User: The target is dynein light chain from Oligohymenophorea.

Target sequence: MENKDDRNKISVKGLDMTTDMEADAYEIALKALDRFSIEKDMAQYIKNEFDRLHEKYWHCIVGKQFGSSVTHDSKHYIYFYIGEMSFLLYRFG

Starting nanobody, numbered sequentially along the chain: QVQLQESGGGLVQAGGSLRLSCAASERISSFKSMGWFRQAPGREREFLAQINISRGYTYYAESVKDRTTISRDNAKNTVYLEMNNLNADDTGIYFCAAADRFGVGYPGRYQYWGQGTQVTVSS

The two are predicted to dock like this:
């Protein structure tokens, strides 16, 4: 059921984030997809980059199907898809 | 001196389609992303779609994603916007923009803008 257009589409499902952080989230997630094939490695890369660029501590989950419920700091949450891969990225603590 | 030139605007019947082109004065591969915006009189500029030039990743405004396609042709230095099932709310000036980063839906992240092309949807 895969479509080339769908594989390239970025879709936002939840957003509470500044414009600069939002743009970084997409750019870094795309770099993760380019560099890694294992979801855990993508998540670690994204989390580490956000810790470096935007005050610690960030958490990242990458996968094709998962449910989540998290507490997050105000303006530090995004949940989005690139194609079928979903990305949860947030800061708490 | 980057220049972007939109074309393909004009009068369109309701229920019809538009296909806009944006030609760049230099290779589009020199940009990170390109996108389309529109502005109706008295309203703020509205994001429609963005494409990452190197990999083709696309990002659409929710309000138009089901009837809108952005694409690029690197050989022609051109980015396209197709929009179907037009209605009167689609009337406005359509702008092409380019950025050296992901612009996303935020006009302030785009460094280069075309002058716009008028699209008018008639009943």
């Amino acid at each position: 059921m895969e479509n080339k257009d769908d594989r390239n589409k970025i879709s936002v499902k939840g957003l509470d984030m500044t414009t600069d952080m939002e743009a970084d989230a997409y750019e870094i997630a795309l770099k993760a997809l380019d560099r890694f094939s294992i979801e855990k490695d993508m998540a670690q890369y994204i989390k580490n980059e956000f810790d470096r660029l935007h005050e610690k501590y960030w958490h990242c989950i990458v996968g094709k199907q998962f449910g989540s419920s998290v507490t997050h700091d105000s303006k530090h949450y995004i949940y989005f898809y690139i194609g079928e891969m979903s990305f949860l990225l947030y800061r708490f603590g | 001196q980057v220049q972007l030139q939109e074309s393909g605007g004009g009068l369109v019947q309701a229920g019809g389609s538009l296909r806009l082109s944006c030609a760049a004065s230099e290779r589009i591969s020199s940009f990170k992303s390109m996108g389309w915006f529109r502005q109706a009189p008295g309203r703020e500029r509205e994001f429609l779609a963005q494409i990452n030039i190197s990999r083709g990743y696309t990002y659409y405004a929710e309000s138009v994603k089901d009837r809108t396609t952005i694409s690029r042709d690197n050989a022609k230095n051109t980015v396209y916007l197709e929009m179907n099932n037009l209605n009167a709310d689609d009337t406005g000036i359509y702008f092409c923009a380019a950025a050296d980063r992901f612009g996303v839906g935020y006009p302030g992240r785009y460094q280069y803008w075309g002058q716009g092309t008028q699209v008018t949807v008639s009943s």

Expert: All structures and outcomes here come from a computational model, so they are plausible predictions that no measurement has confirmed.

User: What do the binder mutations R55→F, Y57→A and F102→P do together? In CDR2, R55 forms a salt bridge with target D34, and Y57 rests on N8, L30 and I82. In CDR3, F102 lies against target I10, Y26 and L30.

Expert: Predicted affinity falls, and the starting design remains the current lead. The mutant has no reliable docked position. Losing a charge pair and two packed rings at once may be too much, but no single mutation can be blamed.

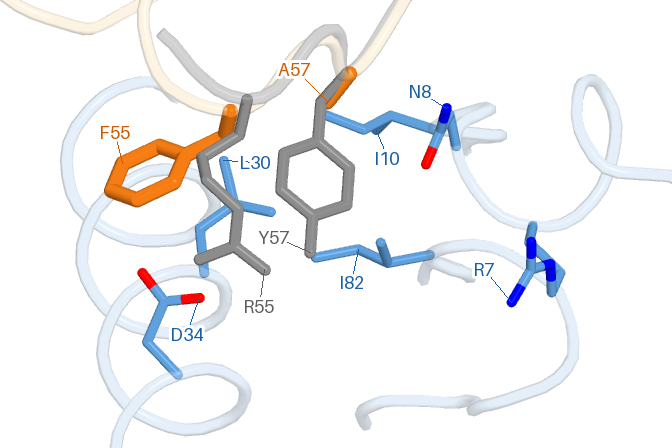
Y57→A and R55→F overlaid on the earlier pose near N8, L30 and D34, with old side chains gray, new ones orange and target residues blue. Throughout, dashed lines are the polar contacts of just the one model drawn; a bond that most other predictions lack is treated as absent in the text.

User: What about F102→Y alone, adding a hydroxyl to the ring that meets target I10, Y26 and L30?

Expert: It is inferior by the score, and the model cannot place it with confidence. A polar group may suit this greasy patch poorly, at least with the starting design's other residues around it.

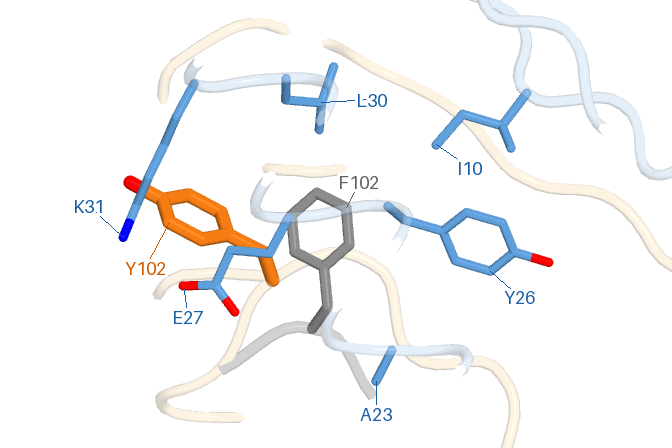
F102→Y overlaid on the earlier pose, beside target I10, Y26 and L30.

User: And R55→N, at the salt bridge to target D34?

Expert: This is expected to hurt, and the binding mode becomes uncertain. Short, neutral asparagine probably gives up the charge pair with nothing to compensate.

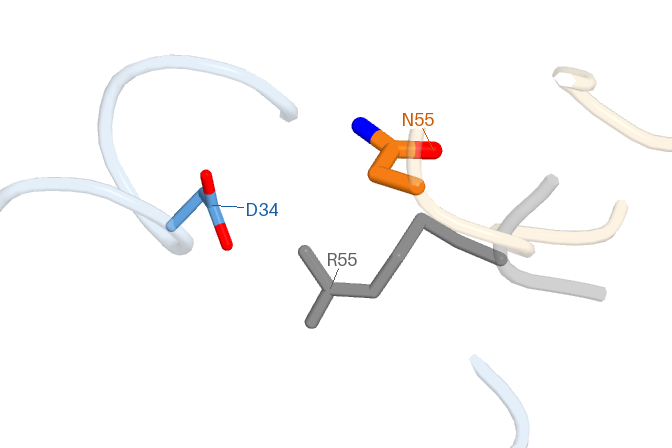
R55→N with target D34.

User: How does Y57→E fare, replacing the ring on target N8, L30 and I82?

Expert: Predicted affinity drops, again without a dependable pose. A carboxylate is probably an awkward neighbor for leucine and isoleucine.

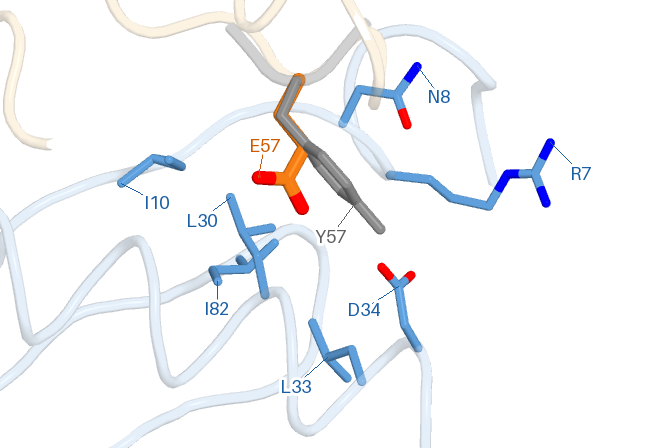
Y57→E overlaid on the earlier pose, near target N8, L30 and I82.

User: N52 in CDR2 makes no lasting contact with the target. What does N52→Y do?

Expert: The mutant is superior by the score and becomes the current lead. Y52 reaches target I10, and binder F102 gains contact with target E27. The larger ring likely covers nonpolar surface that asparagine leaves unused.

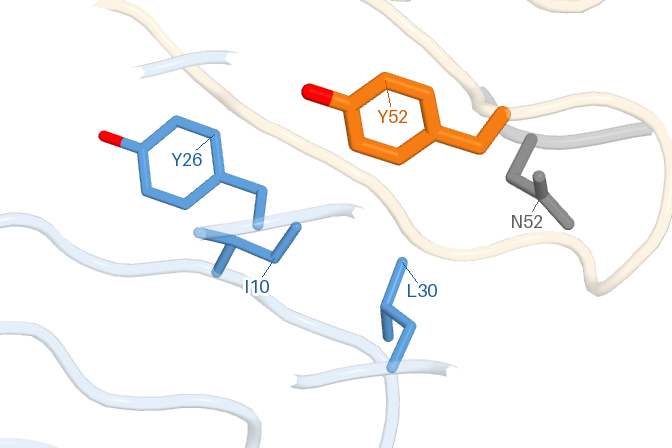
N52→Y with target I10, Y26 and L30.

User: Y59, also in CDR2, sits on target I10 and V12. What about Y59→M?

Expert: Predicted affinity rises, so M59 joins Y52 in the current lead. It touches target I10 and Y26, while binder Y52 moves from I10 to L30 and binder F102 gains contact with I10. Flexible methionine may fit more easily between the target's strand and helix.

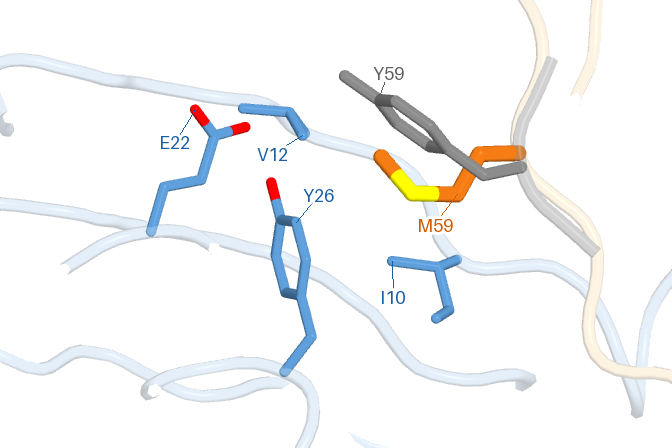
Y59→M with target I10, V12 and Y26.

User: Suppose we combine Y57→H, F102→Y and Y106→P. Y57 now touches target N8, I10, L30 and I82, F102 touches I10, Y26 and E27, and Y106 in CDR3 touches T19.

Expert: That is far inferior by the score, with no trustworthy pose. Two packing residues become more polar and proline constrains the loop, any of which could contribute.

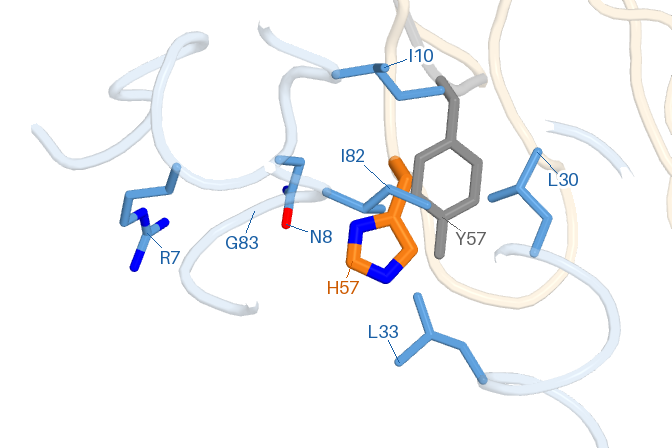
Y57→H near target N8, I10, L30 and I82.

User: What about Y106→S with R109→K in CDR3? Y106 leans on target T19, and R109 pairs with D20.

Expert: The pair is expected to hurt. S106 only grazes T19, while K109 keeps the D20 bridge and both packs against and hydrogen-bonds to T19. The binder shifts: its R101 gains salt bridges to target D24 and E27, and its K32 loses one to E27. The new contacts apparently do not repay the rearrangement.

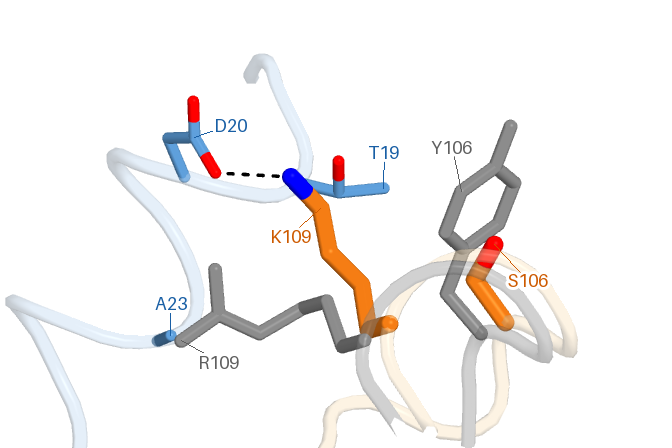
R109→K and Y106→S with target T19, D20 and A23.

User: And G56→S with Y57→Q in CDR2? G56 brushes target N8, and Y57 covers N8, I10, L30 and I82.

Expert: Predicted affinity falls. S56 still only brushes N8, and Q57 keeps N8 and L30 but loses both isoleucines. A polar amide on this nonpolar patch is a plausible cause, though replacing glycine may also matter.

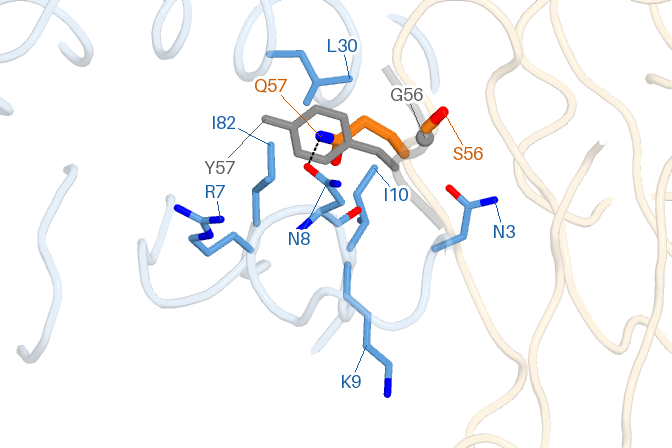
Y57→Q and G56→S near target N8, I10, L30 and I82.

User: What happens with R55→G, M59→Y and V104→G? R55 bridges to target D34, M59 meets I10 and Y26, and V104 in CDR3 meets A23 and Y26.

Expert: The score is about level, and the current lead stays. G55 makes a backbone hydrogen bond to target N8, Y59 keeps I10 and Y26, and G104 has no stable contact. Binder Y52 gains a hydrogen bond to target E27, but binder K32 comes near the like-charged target K31. Gains and losses may cancel, and the D34 salt bridge is evidently dispensable here.

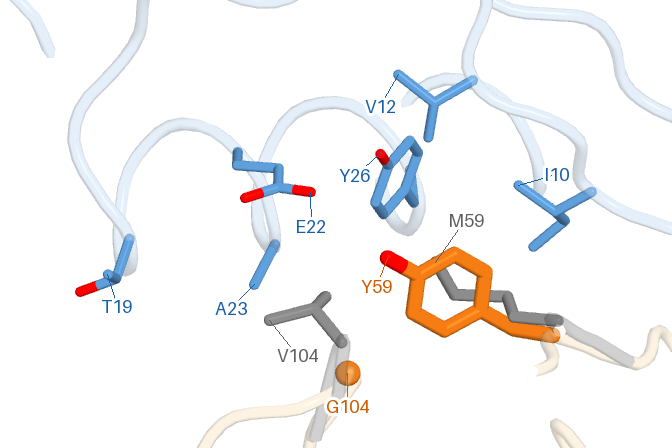
M59→Y and V104→G with target I10, A23 and Y26.

User: What about V104→S alone, where valine contacts target A23 and Y26?

Expert: Predicted affinity is essentially unchanged, and valine is retained. S104 just skims target E22 and Y26, while binder R109 picks up A23. Valine's packing seems modest or easily replaced.

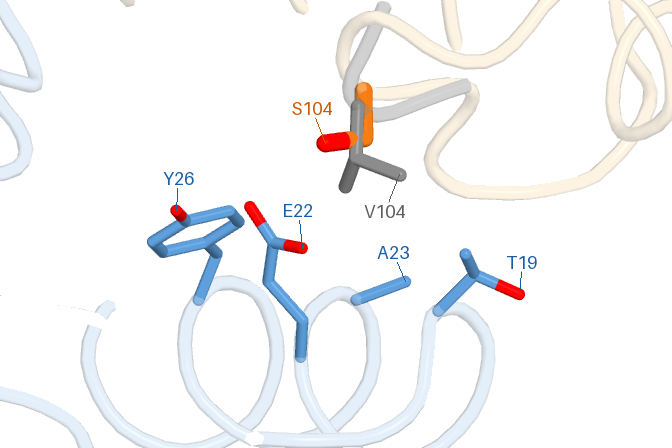
V104→S with target E22, A23 and Y26.

User: How about M59→Y with Q111→D? M59 lies against target I10 and Y26, and Q111 in CDR3 has no regular partner.

Expert: This mutant is inferior by the score. Y59 returns to target I10 and V12, binder F102 loses I10, and D111 makes no persistent contact. That fits the earlier preference for methionine, although the added charge could share responsibility.

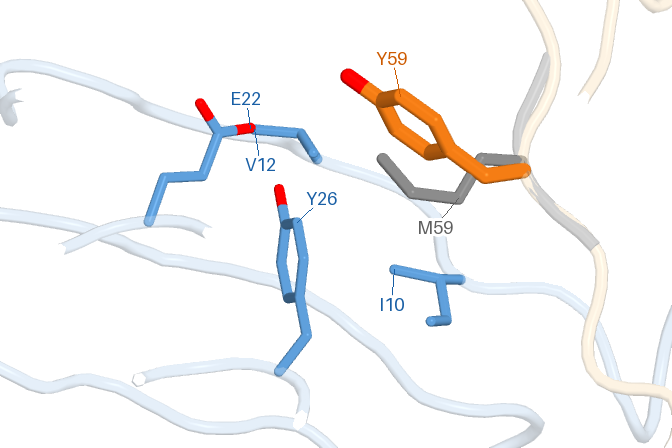
M59→Y with target I10, V12 and Y26.

User: What do R55→W and Y57→A do? R55 pairs with target D34, and Y57 spans N8, I10, L30 and I82.

Expert: They are expected to help, and both enter the current lead. W55 lies on target L30 and K31, hydrogen-bonds to D34 and makes a backbone hydrogen bond to N8. A57 keeps N8, I10 and L30, and binder Y52 trades L30 for I10 and Y26. Tryptophan offers both a broad surface and a hydrogen-bond donor, and alanine may leave it room, but neither mutation is tested alone.

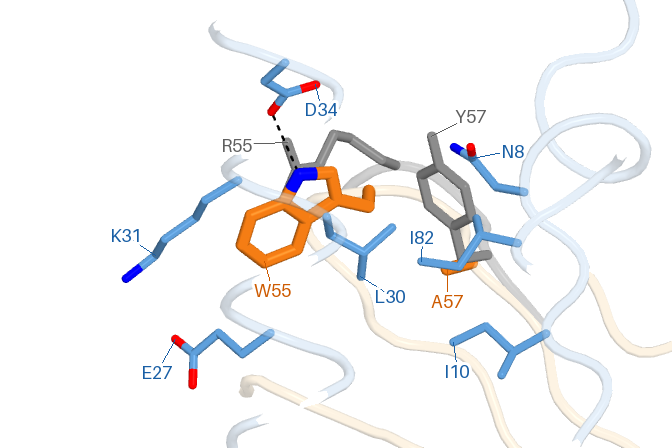
Y57→A and R55→W with target N8, L30, K31 and D34.

User: And F102→Y, Y106→Q and G108→S, all in CDR3? F102 now contacts target A23, Y26, E27 and L30, Y106 hardly reaches T19, and G108 has no consistent contact.

Expert: Predicted affinity rises, making this the current lead. Y102 packs only on target E27, Q106 remains marginal at T19, and S108 has no steady partner. Binder Y52 regains L30, while binder K32 loses its E27 bridge. The contacts do not explain the gain. Since F102→Y alone is inferior in the starting design, either its surroundings now suit it or the other mutations outweigh it.

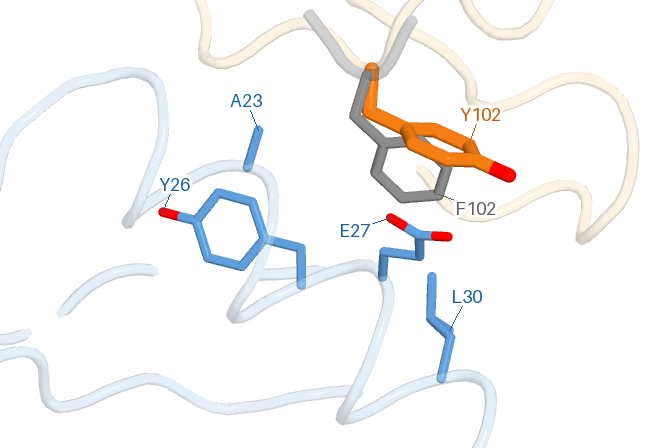
F102→Y with target A23, Y26, E27 and L30.

User: What about A57→N, where alanine sits against target N8, I10 and L30?

Expert: Predicted affinity falls sharply. N57 keeps those neighbors and adds a hydrogen bond to the N8 backbone, but the binder moves and its W55 loses the hydrogen bonds to both N8 and D34. The larger, polar side chain probably unseats the tryptophan.

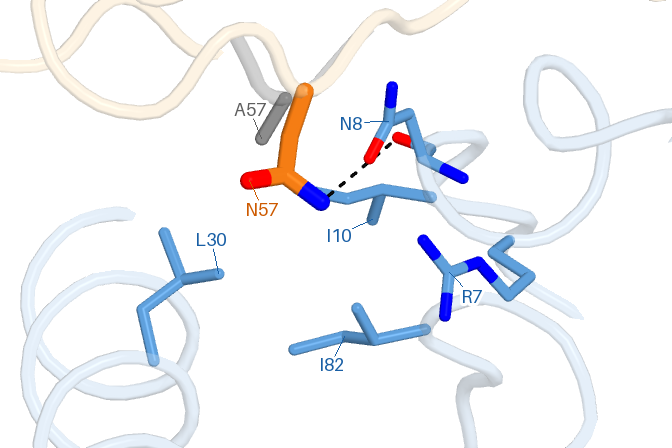
A57→N with target N8, I10 and L30.

User: And R109→K alone, at the salt bridge with target D20?

Expert: It is expected to hurt badly. K109 keeps the bridge and binder Q106 settles on target T19, but binder W55 loses its hydrogen bond to D34. Arginine's broader charged group may hold the binder's orientation better, though the contacts hardly account for so large a drop.

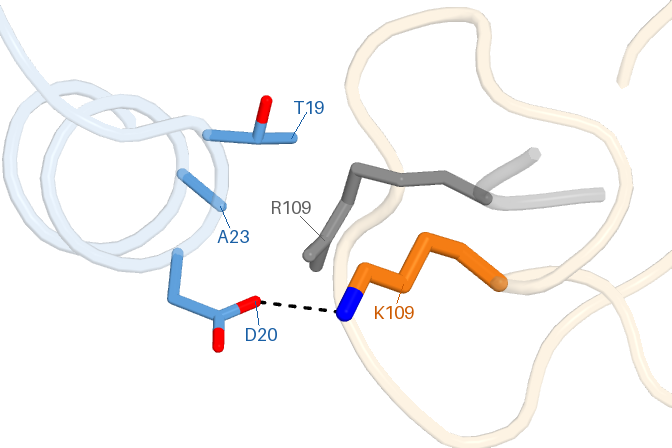
R109→K with target T19, D20 and A23.

User: Which design is best overall, and what does this target want from a binder?

Expert: The best carries N52→Y, R55→W, Y57→A, Y59→M, F102→Y, Y106→Q and G108→S. It is far superior to the start by the score, with a confidently predicted interface.

Final sequence: QVQLQESGGGLVQAGGSLRLSCAASERISSFKSMGWFRQAPGREREFLAQIYISWGATMYAESVKDRTTISRDNAKNTVYLEMNNLNADDTGIYFCAAADRYGVGQPSRYQYWGQGTQVTVSS

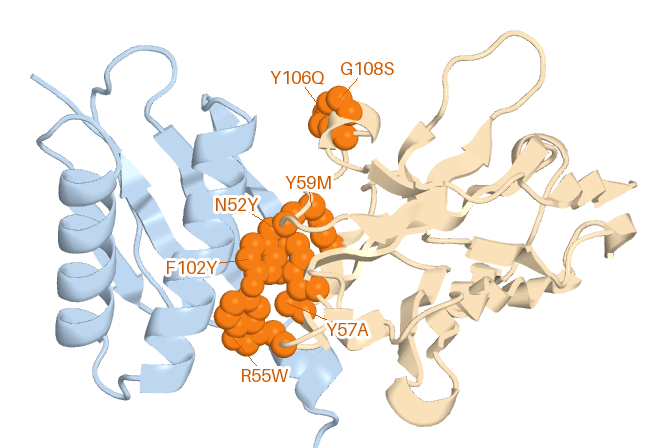
The whole final complex, with the target pale blue, the binder pale orange and side chains that differ from the start as orange spheres.

The predictions favor a CDR2 that covers target I10, Y26 and L30, using an aromatic ring at binder position 52 and flexible methionine at 59. Binder T58 pairs its backbone with target N8 and I10, while framework Y60 rests on K9. They also favor tryptophan at 55, reaching target L30, K31 and D34, together with small, nonpolar alanine at 57.

In CDR3, they favor arginine at 109 opposite target D20. Tyrosine at 102, against target E27, is supported only alongside Q106 and S108 in the remodeled binder. V104 lies along the target's helix, but serine does about as well where tested.

The predictions argue against lysine at 109, asparagine at 55, and polar or charged replacements at 57, where every mutant with E, H, Q or N is inferior. An added hydrogen bond or salt bridge is not expected to help if it displaces the rest of the interface.